# Nanobody mutations against a Herbaspirillum phosphopantetheine-binding protein

The target was a phosphopantetheine-binding protein from Herbaspirillum.

Target sequence: MEWINIINEVVPYTMGGARNGVKLTGEEESFYDVGLDSLDVAALSVYLCEVLAVPPSVERNGDLGNIADMIAFLDQHAVRRNLTVPQIRALLD

Starting nanobody, numbered sequentially along the chain: QVQLVETGGGLVQPGGSLRLSCTASGFTFSDRYTTWYRQAPGKQRELVAVIWRVSGITNYTDSVRGRFTISRDNTKNMVYLQMNSLKPEDTAVYYCNVVLNKSWGQGTQVTVSS

Folding the sequences together gives this model.
């Protein structure tokens, strides 16, 4: 599940440190069911857009309610693709 | 080289207001996701607010929603945090940043004390 793994790598870097230990396991989970609040989801979205170079023209303004919606958005719009875990960490660290 | 400077902090009584300012060298805020964080003594830095790079939509942590407003002035290349109805639990050093920028400014101290 490549997108899930990418999302999980980004979660700790959103500076939601109180969310330490949050790990997404499936596409049908709600972000809120795993303990993320609306700011956490917004921060995750903006970090992923920067990491994956999502074009500004397709920026989602609304809440991406579940993981499947976020994955579909990234799968459609991400420009910087096929990143390895070390490459993602280099952008975040 | 990116540098961020936070100003506008100070000592204020509960119920008071402060406006924090953030200036930058080495980039512009107009195309960046911009954030405010705060860090109280002995605690981890926490995200307080974000403003989106193009839409300008804003998001806030629950404890400040309705009281704090993040905004951006692209003509001055500045970002602000207007803080109203301040409470003692808002006492912290406040930092601005942009997403993926690894360098932090010195921050500005906000102290809310009766």
């Amino acid at each position: 599940m490549e997108w899930i793994n990418i999302i999980n790598e980004v979660v700790p870097y959103t500076m939601g440190g109180a969310r330490n230990g949050v790990k997404l396991t499936g596409e049908e989970e709600s972000f809120y069911d795993v303990g993320l609040d609306s700011l956490d989801v917004a921060a995750l979205s903006v970090y992923l857009c920067e990491v994956l170079a999502v074009p500004p023209s397709v920026e989602r303004n609304g809440d991406l309610g579940n993981i499947a919606d976020m994955i579909a958005f990234l799968d459609q719009h991400a420009v910087r693709r096929n990143l390895t875990v070390p490459q993602i960490r280099a952008l975040l660290d | 080289q990116v540098q961020l400077v936070e100003t506008g902090g100070g000592l204020v009584q509960p119920g008071g207001s402060l406006r924090l300012s953030c200036t930058a060298s080495g980039f512009t805020f107009s195309d960046r996701y911009t954030t405010w964080y705060r860090q109280a003594p002995g605690k981890q830095r926490e995200l307080v607010a974000v403003i989106w790079r193009v839409s300008g939509i804003t998001n806030y942590t629950d404890s400040v929603r309705g009281r704090f407003t993040i905004s951006r002035d692209n003509t001055k290349n500045m970002v602000y945090l207007q803080m109203n109805s301040l409470k003692p639990e808002d006492t912290a050093v406040y930092y601005c940043n942009v997403v993926l920028n690894k360098s932090w400014g010195q921050g500005t101290q906000v102290t809310v004390s009766s």

All structures and binding outcomes here were predicted by computation, and none was measured.

## CDR1 and CDR2 at the target's glutamates

Trial 1 made R53E in CDR2. Arg53 had formed salt bridges with target Glu50 and Glu59, hydrogen-bonded to the backbone of target Val54 and rested on Pro56. The variant ranked worse than the starting design, which remained the template. Glu53 kept only the Pro56 contact, and binder Tyr33 and Trp52 lost hold of Glu59. Binder Arg32 picked up a salt bridge to Glu50, apparently too little to offset placing an acid beside two others.

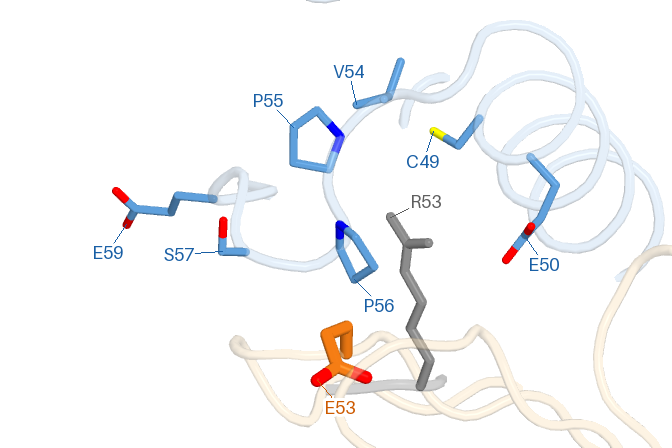
R53E near target Glu50, Pro56 and Glu59, with the old side chain gray, the new one orange and target residues blue. Dashes in these pictures mark polar contacts in a single prediction; the discussion ignores those that don't recur across predictions.

Trial 2 combined Y33W in CDR1 with W52M in CDR2. Tyr33 had lain against target Val46, Cys49, Glu50 and Glu59, hydrogen-bonding to the last, while Trp52 touched Val46, Glu59 and Arg60. The modelled interaction got weaker. Trp33 kept the hydrogen bond but not the packing on Glu59, Met52 missed Arg60, and binder Arg53 lost its Glu59 salt bridge. A looser fit around that glutamate may have been responsible.

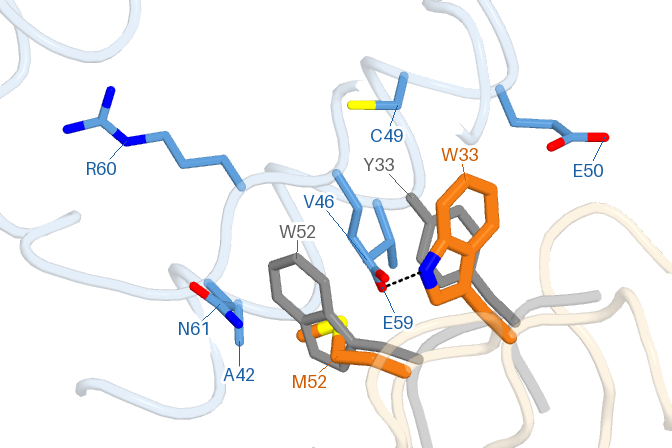
Y33W and W52M with target Val46, Glu50, Glu59 and Arg60.

Trial 3 introduced R53Y, replacing the arginine that bridged both target glutamates. This was computed to be unfavorable. Tyr53 touched only target Pro56, and although binder Asn59 gained hydrogen bonds to target Ser38, the ring probably could not make up for the missing charge.

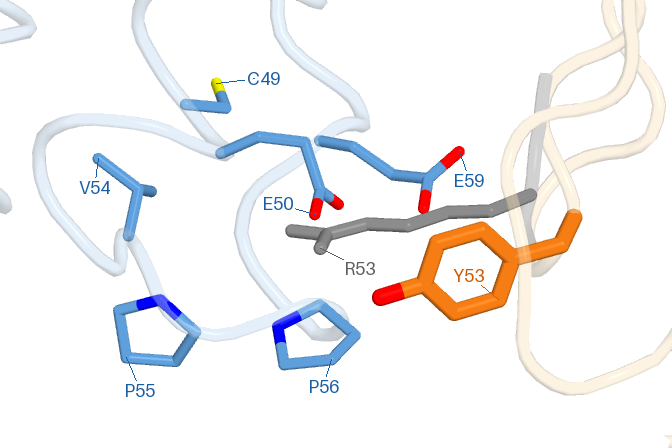
R53Y beside target Glu50, Pro56 and Glu59.

## The CDR loops along the Val46–Val51 helix

Trial 4 joined R53Q with N59L and V99R. Besides the Arg53 salt bridges, these sites covered target Ala42 (Asn59, CDR2) and Val46, Tyr47 and Glu50 (Val99, CDR3). The design ranked far worse. No reliable binding arrangement emerged, so there were no contacts to interpret, though a long, charged arginine may have fitted poorly in the valine's place.

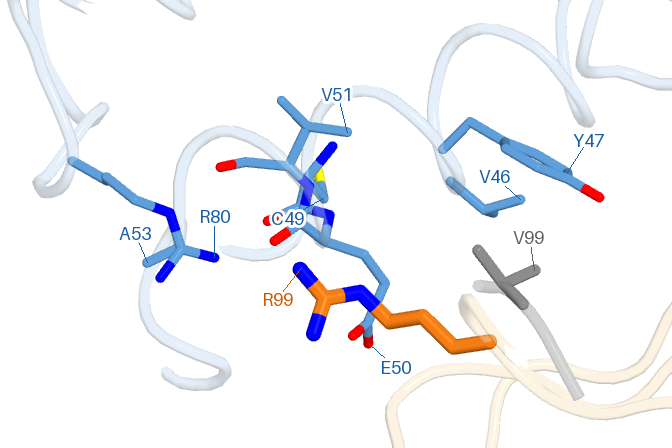
V99R laid onto the template's pose, near target Val46, Tyr47 and Glu50.

Trial 5 carried Y33F, R53Y and L100D. Tyr33 and Arg53 had both bonded to target Glu59, and Leu100 in CDR3 had nestled against target Tyr47, Glu50, Val51 and Leu92. The modelled interface deteriorated sharply, leaving the nanobody's position uncertain. R53Y was already unfavorable alone, and an aspartate in a largely hydrophobic site beside Glu50 plausibly added to the cost.

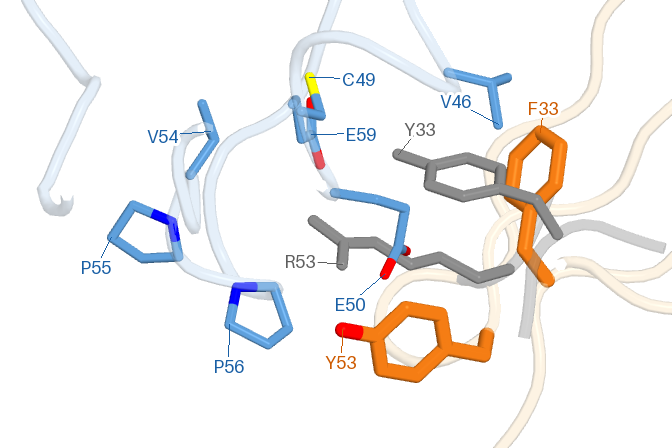
R53Y and Y33F with target Val46, Glu50, Pro56 and Glu59.

Trial 6 paired R53F, at the salt-bridging position, with L100V, at the contact with target Tyr47, Val51 and Leu92. The modelled interaction became much weaker, and the complex could not be placed with confidence. Lost charge and shorter hydrophobic reach could both have contributed.

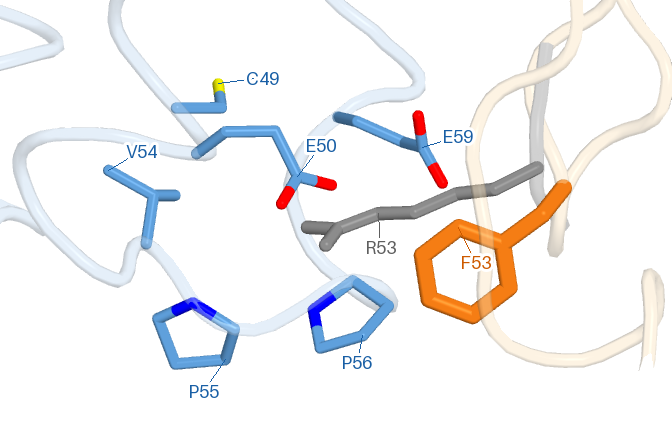
R53F near target Glu50, Pro56 and Glu59.

Trial 7 made Y33F, N59F and V99I, where the old residues had met target Glu59, Ala42 and Tyr47, respectively, among other neighbors. It ranked worse. Phe59 and Ile99 kept their predecessors' partners, but Phe33, lacking a hydroxyl, lost both its bond and its packing with Glu59. That was a plausible cause, though it was not isolated.

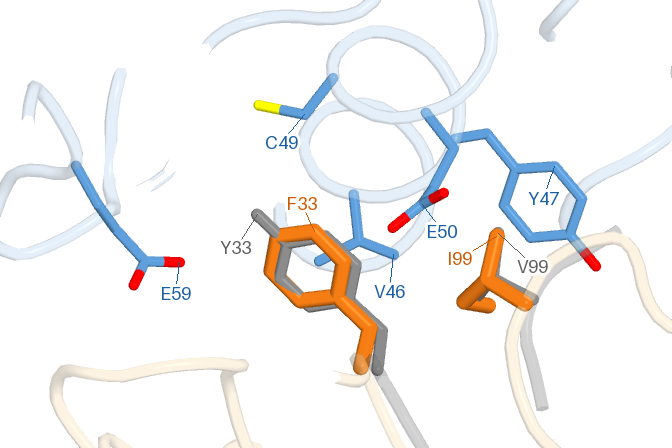
Y33F and V99I against target Val46, Tyr47, Glu50 and Glu59.

Trial 8 brought together W52Y and L100W. Trp52 had spanned target Val46, Glu59 and Arg60, and Leu100 had sat between Tyr47, Val51 and Leu92. The pair was computed to be strongly unfavorable and gave no dependable pose. Tryptophan may have been too bulky for the leucine's site.

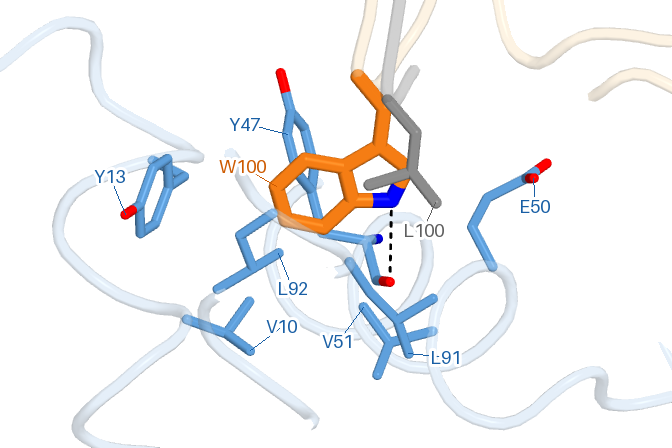
L100W among target Tyr47, Glu50, Val51 and Leu92.

Trial 9 tested Y33I with K102I. Tyr33 had bonded to target Glu59, and Lys102 in CDR3 had hydrogen-bonded to the backbone of Ala90 and Asp93 at the target's C-terminus. The variant ranked far worse, with no trustworthy docking. Isoleucine side chains cannot form hydrogen bonds, so two polar anchors were presumably lost together.

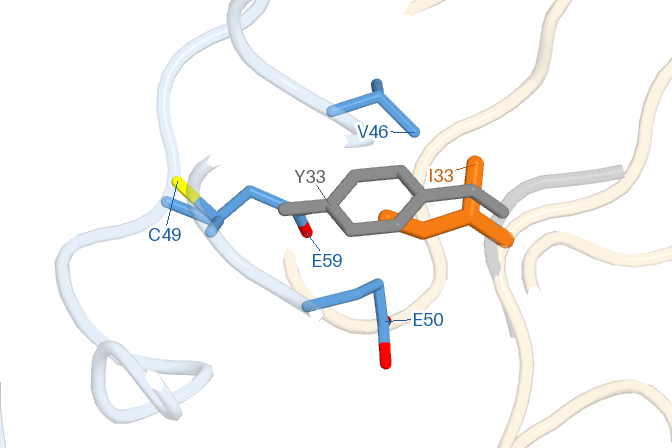
Y33I beside target Val46, Cys49, Glu50 and Glu59.

Trial 10 made L100Y alone, exchanging the leucine that touched target Tyr47, Glu50, Val51 and Leu92. The modelled interface deteriorated. Tyr100 bonded to the Glu50 backbone and reached Leu91 but left Tyr47 and Val51. Binder Val99 also lost target Val46, and Lys102 lost its bond to Ala90, suggesting that the larger ring unseated CDR3.

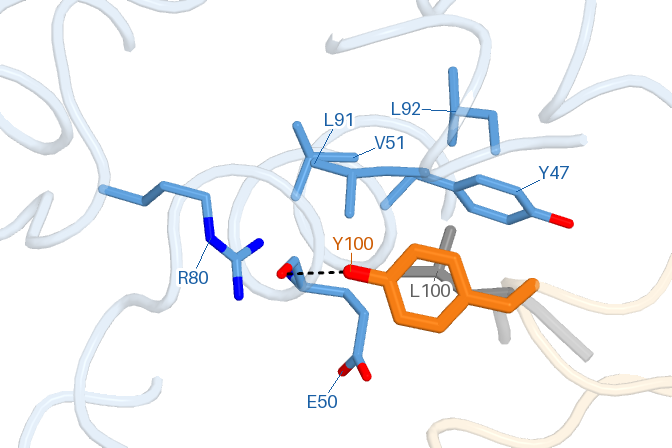
L100Y with target Tyr47, Glu50, Val51, Leu91 and Leu92.

## The CDR2 tip and neighboring Tyr33

Trial 11 changed three consecutive residues with R53K, V54H and S55T. Arg53 had bridged both target glutamates, binder Val54 had rested on target Pro56, and Ser55 had only grazed Glu59. The modelled interaction got stronger, and this design became the template. Lys53 kept the Glu50 salt bridge and the Pro56 contact. His54 and Thr55 both packed on Glu59 and bonded to it through their backbones, with Thr55 adding another hydrogen bond. Sharing the two glutamates among three residues probably helped, although no single mutation could be credited.

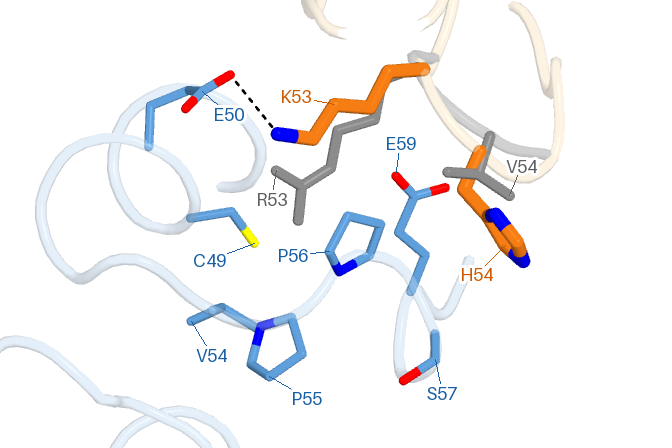
R53K and V54H near target Glu50, Pro56 and Glu59.

Trial 12 applied Y33I, K53G and N59Y to residues that had engaged target Glu59, Glu50 and Ala42, respectively. The design ranked far worse than the new template, and its placement was unresolved. Removing a polar partner from each glutamate at once was a likely contributor.

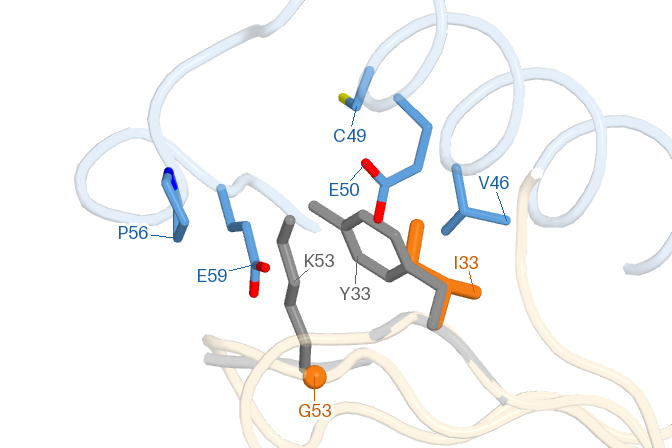
Y33I and K53G laid onto the template's pose, with target Val46, Glu50, Pro56 and Glu59.

Trial 13 combined Y33R and H54N. Both old residues had contacted target Glu59, with Tyr33 also covering Val46 and His54 touching Pro56. The change was computed to be highly unfavorable and yielded no convincing pose. Arginine's charge might have suited the glutamates, but the two rings may have supplied packing that the replacements could not.

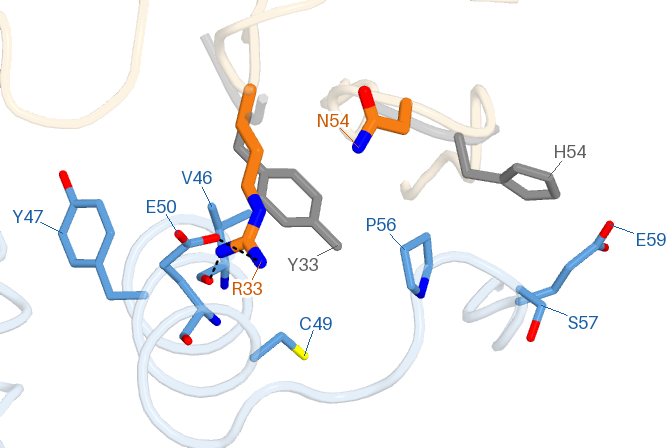
Y33R and H54N with target Val46, Glu50, Pro56 and Glu59.

Trial 14 made Y33N and K53F, replacing the tyrosine bonded to target Glu59 and the lysine paired with Glu50. The modelled interaction weakened. Asn33 touched Val46 and hydrogen-bonded to Glu50, Phe53 met only Pro56, and binder His54 lost its backbone bond to Glu59. New bonds to target Ser38 apparently did not compensate.

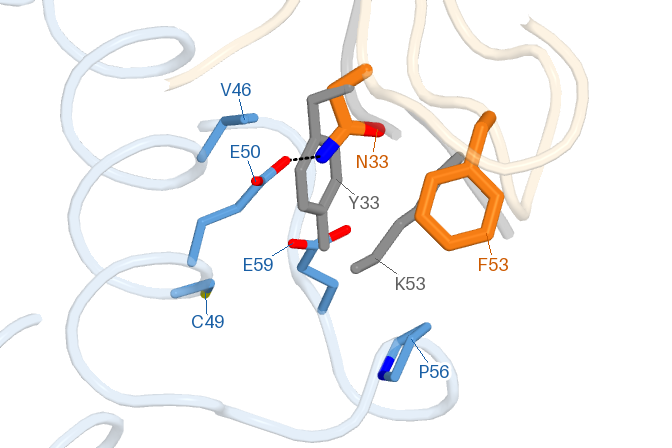
Y33N and K53F near target Val46, Glu50, Pro56 and Glu59.

## The CDR2 flanks near target Ala42 and Asn61

Trial 15 introduced N59I, where the asparagine had leaned on target Ala42. The modelled interface deteriorated greatly. Ile59 kept Ala42 and added Leu39, while binder Val50 lost target Val46 and Trp52 lost Ser45 and Arg60. The branched side chain may have shifted CDR2, but these contacts did not fully explain so large a drop.

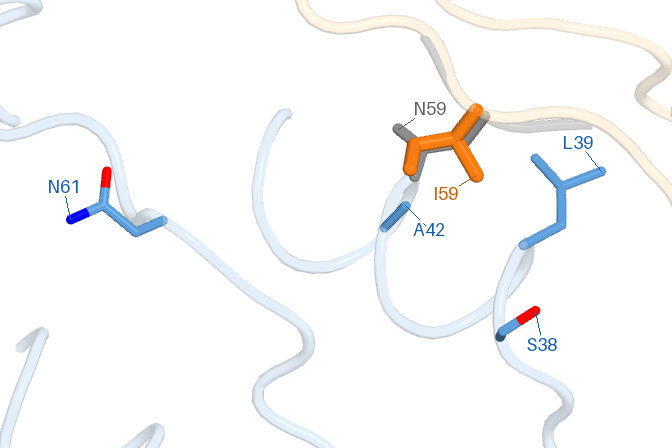
N59I beside target Ser38, Leu39, Ala42 and Asn61.

Trial 16 made W52L, replacing a tryptophan that had packed against target Ser45, Val46, Glu59 and Arg60. The variant ranked better and became the template. Leu52 touched Glu59 and Asn61, the backbone of binder Thr58 bonded to target Asn61, and binder Asn59 left Ala42 to hydrogen-bond with Ser38. Leucine perhaps let this strand settle more comfortably, at the price of some packing. Smaller size was no guarantee, since methionine and tyrosine had appeared here in unfavorable double mutants.

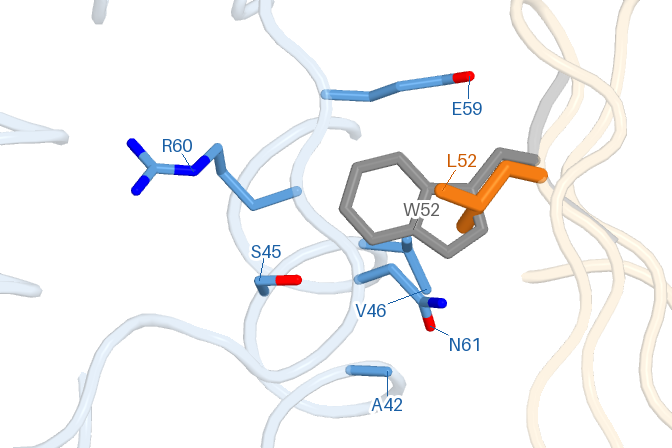
W52L with target Ser45, Val46, Glu59, Arg60 and Asn61.

Trial 17 paired R32E in CDR1 with I57G in CDR2. Arg32 had made no consistent target contact, and Ile57 had rested on target Asn61. The modelled interface improved, and both mutations were kept. Glu32 lay near the like-charged target Glu50, Gly57 scarcely reached Asn61, and binder Asn59 stopped packing on that residue. The contacts did not explain the gain, though glycine may have eased the loop's conformation.

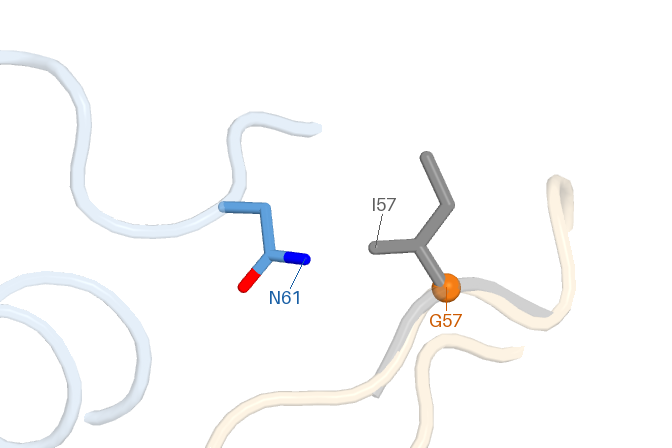
I57G next to target Asn61.

## The resulting complex

The best design came from trial 17 and carried R32E, W52L, R53K, V54H, S55T and I57G. It ranked far better than the starting nanobody, with a confidently predicted interface.

Final sequence: QVQLVETGGGLVQPGGSLRLSCTASGFTFSDEYTTWYRQAPGKQRELVAVILKHTGGTNYTDSVRGRFTISRDNTKNMVYLQMNSLKPEDTAVYYCNVVLNKSWGQGTQVTVSS

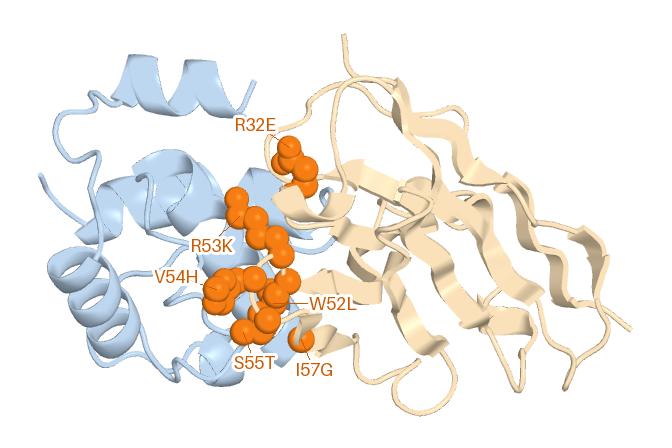
The whole final complex, with the target pale blue, the binder pale orange and side chains that differ from the start as orange spheres.

## What the target wants from a binder

The predictions favored a binder that engaged both target Glu50 and Glu59. That meant a positive residue at binder position 53, tyrosine at 33 for packing and a hydrogen bond, and a CDR2 tip such as His54–Thr55 bonding to Glu59. Every variant that removed the charge at 53 or replaced Tyr33 ranked worse, although Tyr33 was never changed alone.

Elsewhere in CDR2, the models preferred leucine to tryptophan at 52 and asparagine to isoleucine at 59, where the final asparagine bonded to target Ser38 and Asn61. In CDR3, they favored keeping the compact, hydrophobic Val99 and Leu100 against target Tyr47, and Lys102 at the target's C-terminus, though 99 and 102 were varied only in combinations.

The predictions argued against acidic or aromatic residues at 53, bulky hydrophobic ones at 59 and large rings at 100.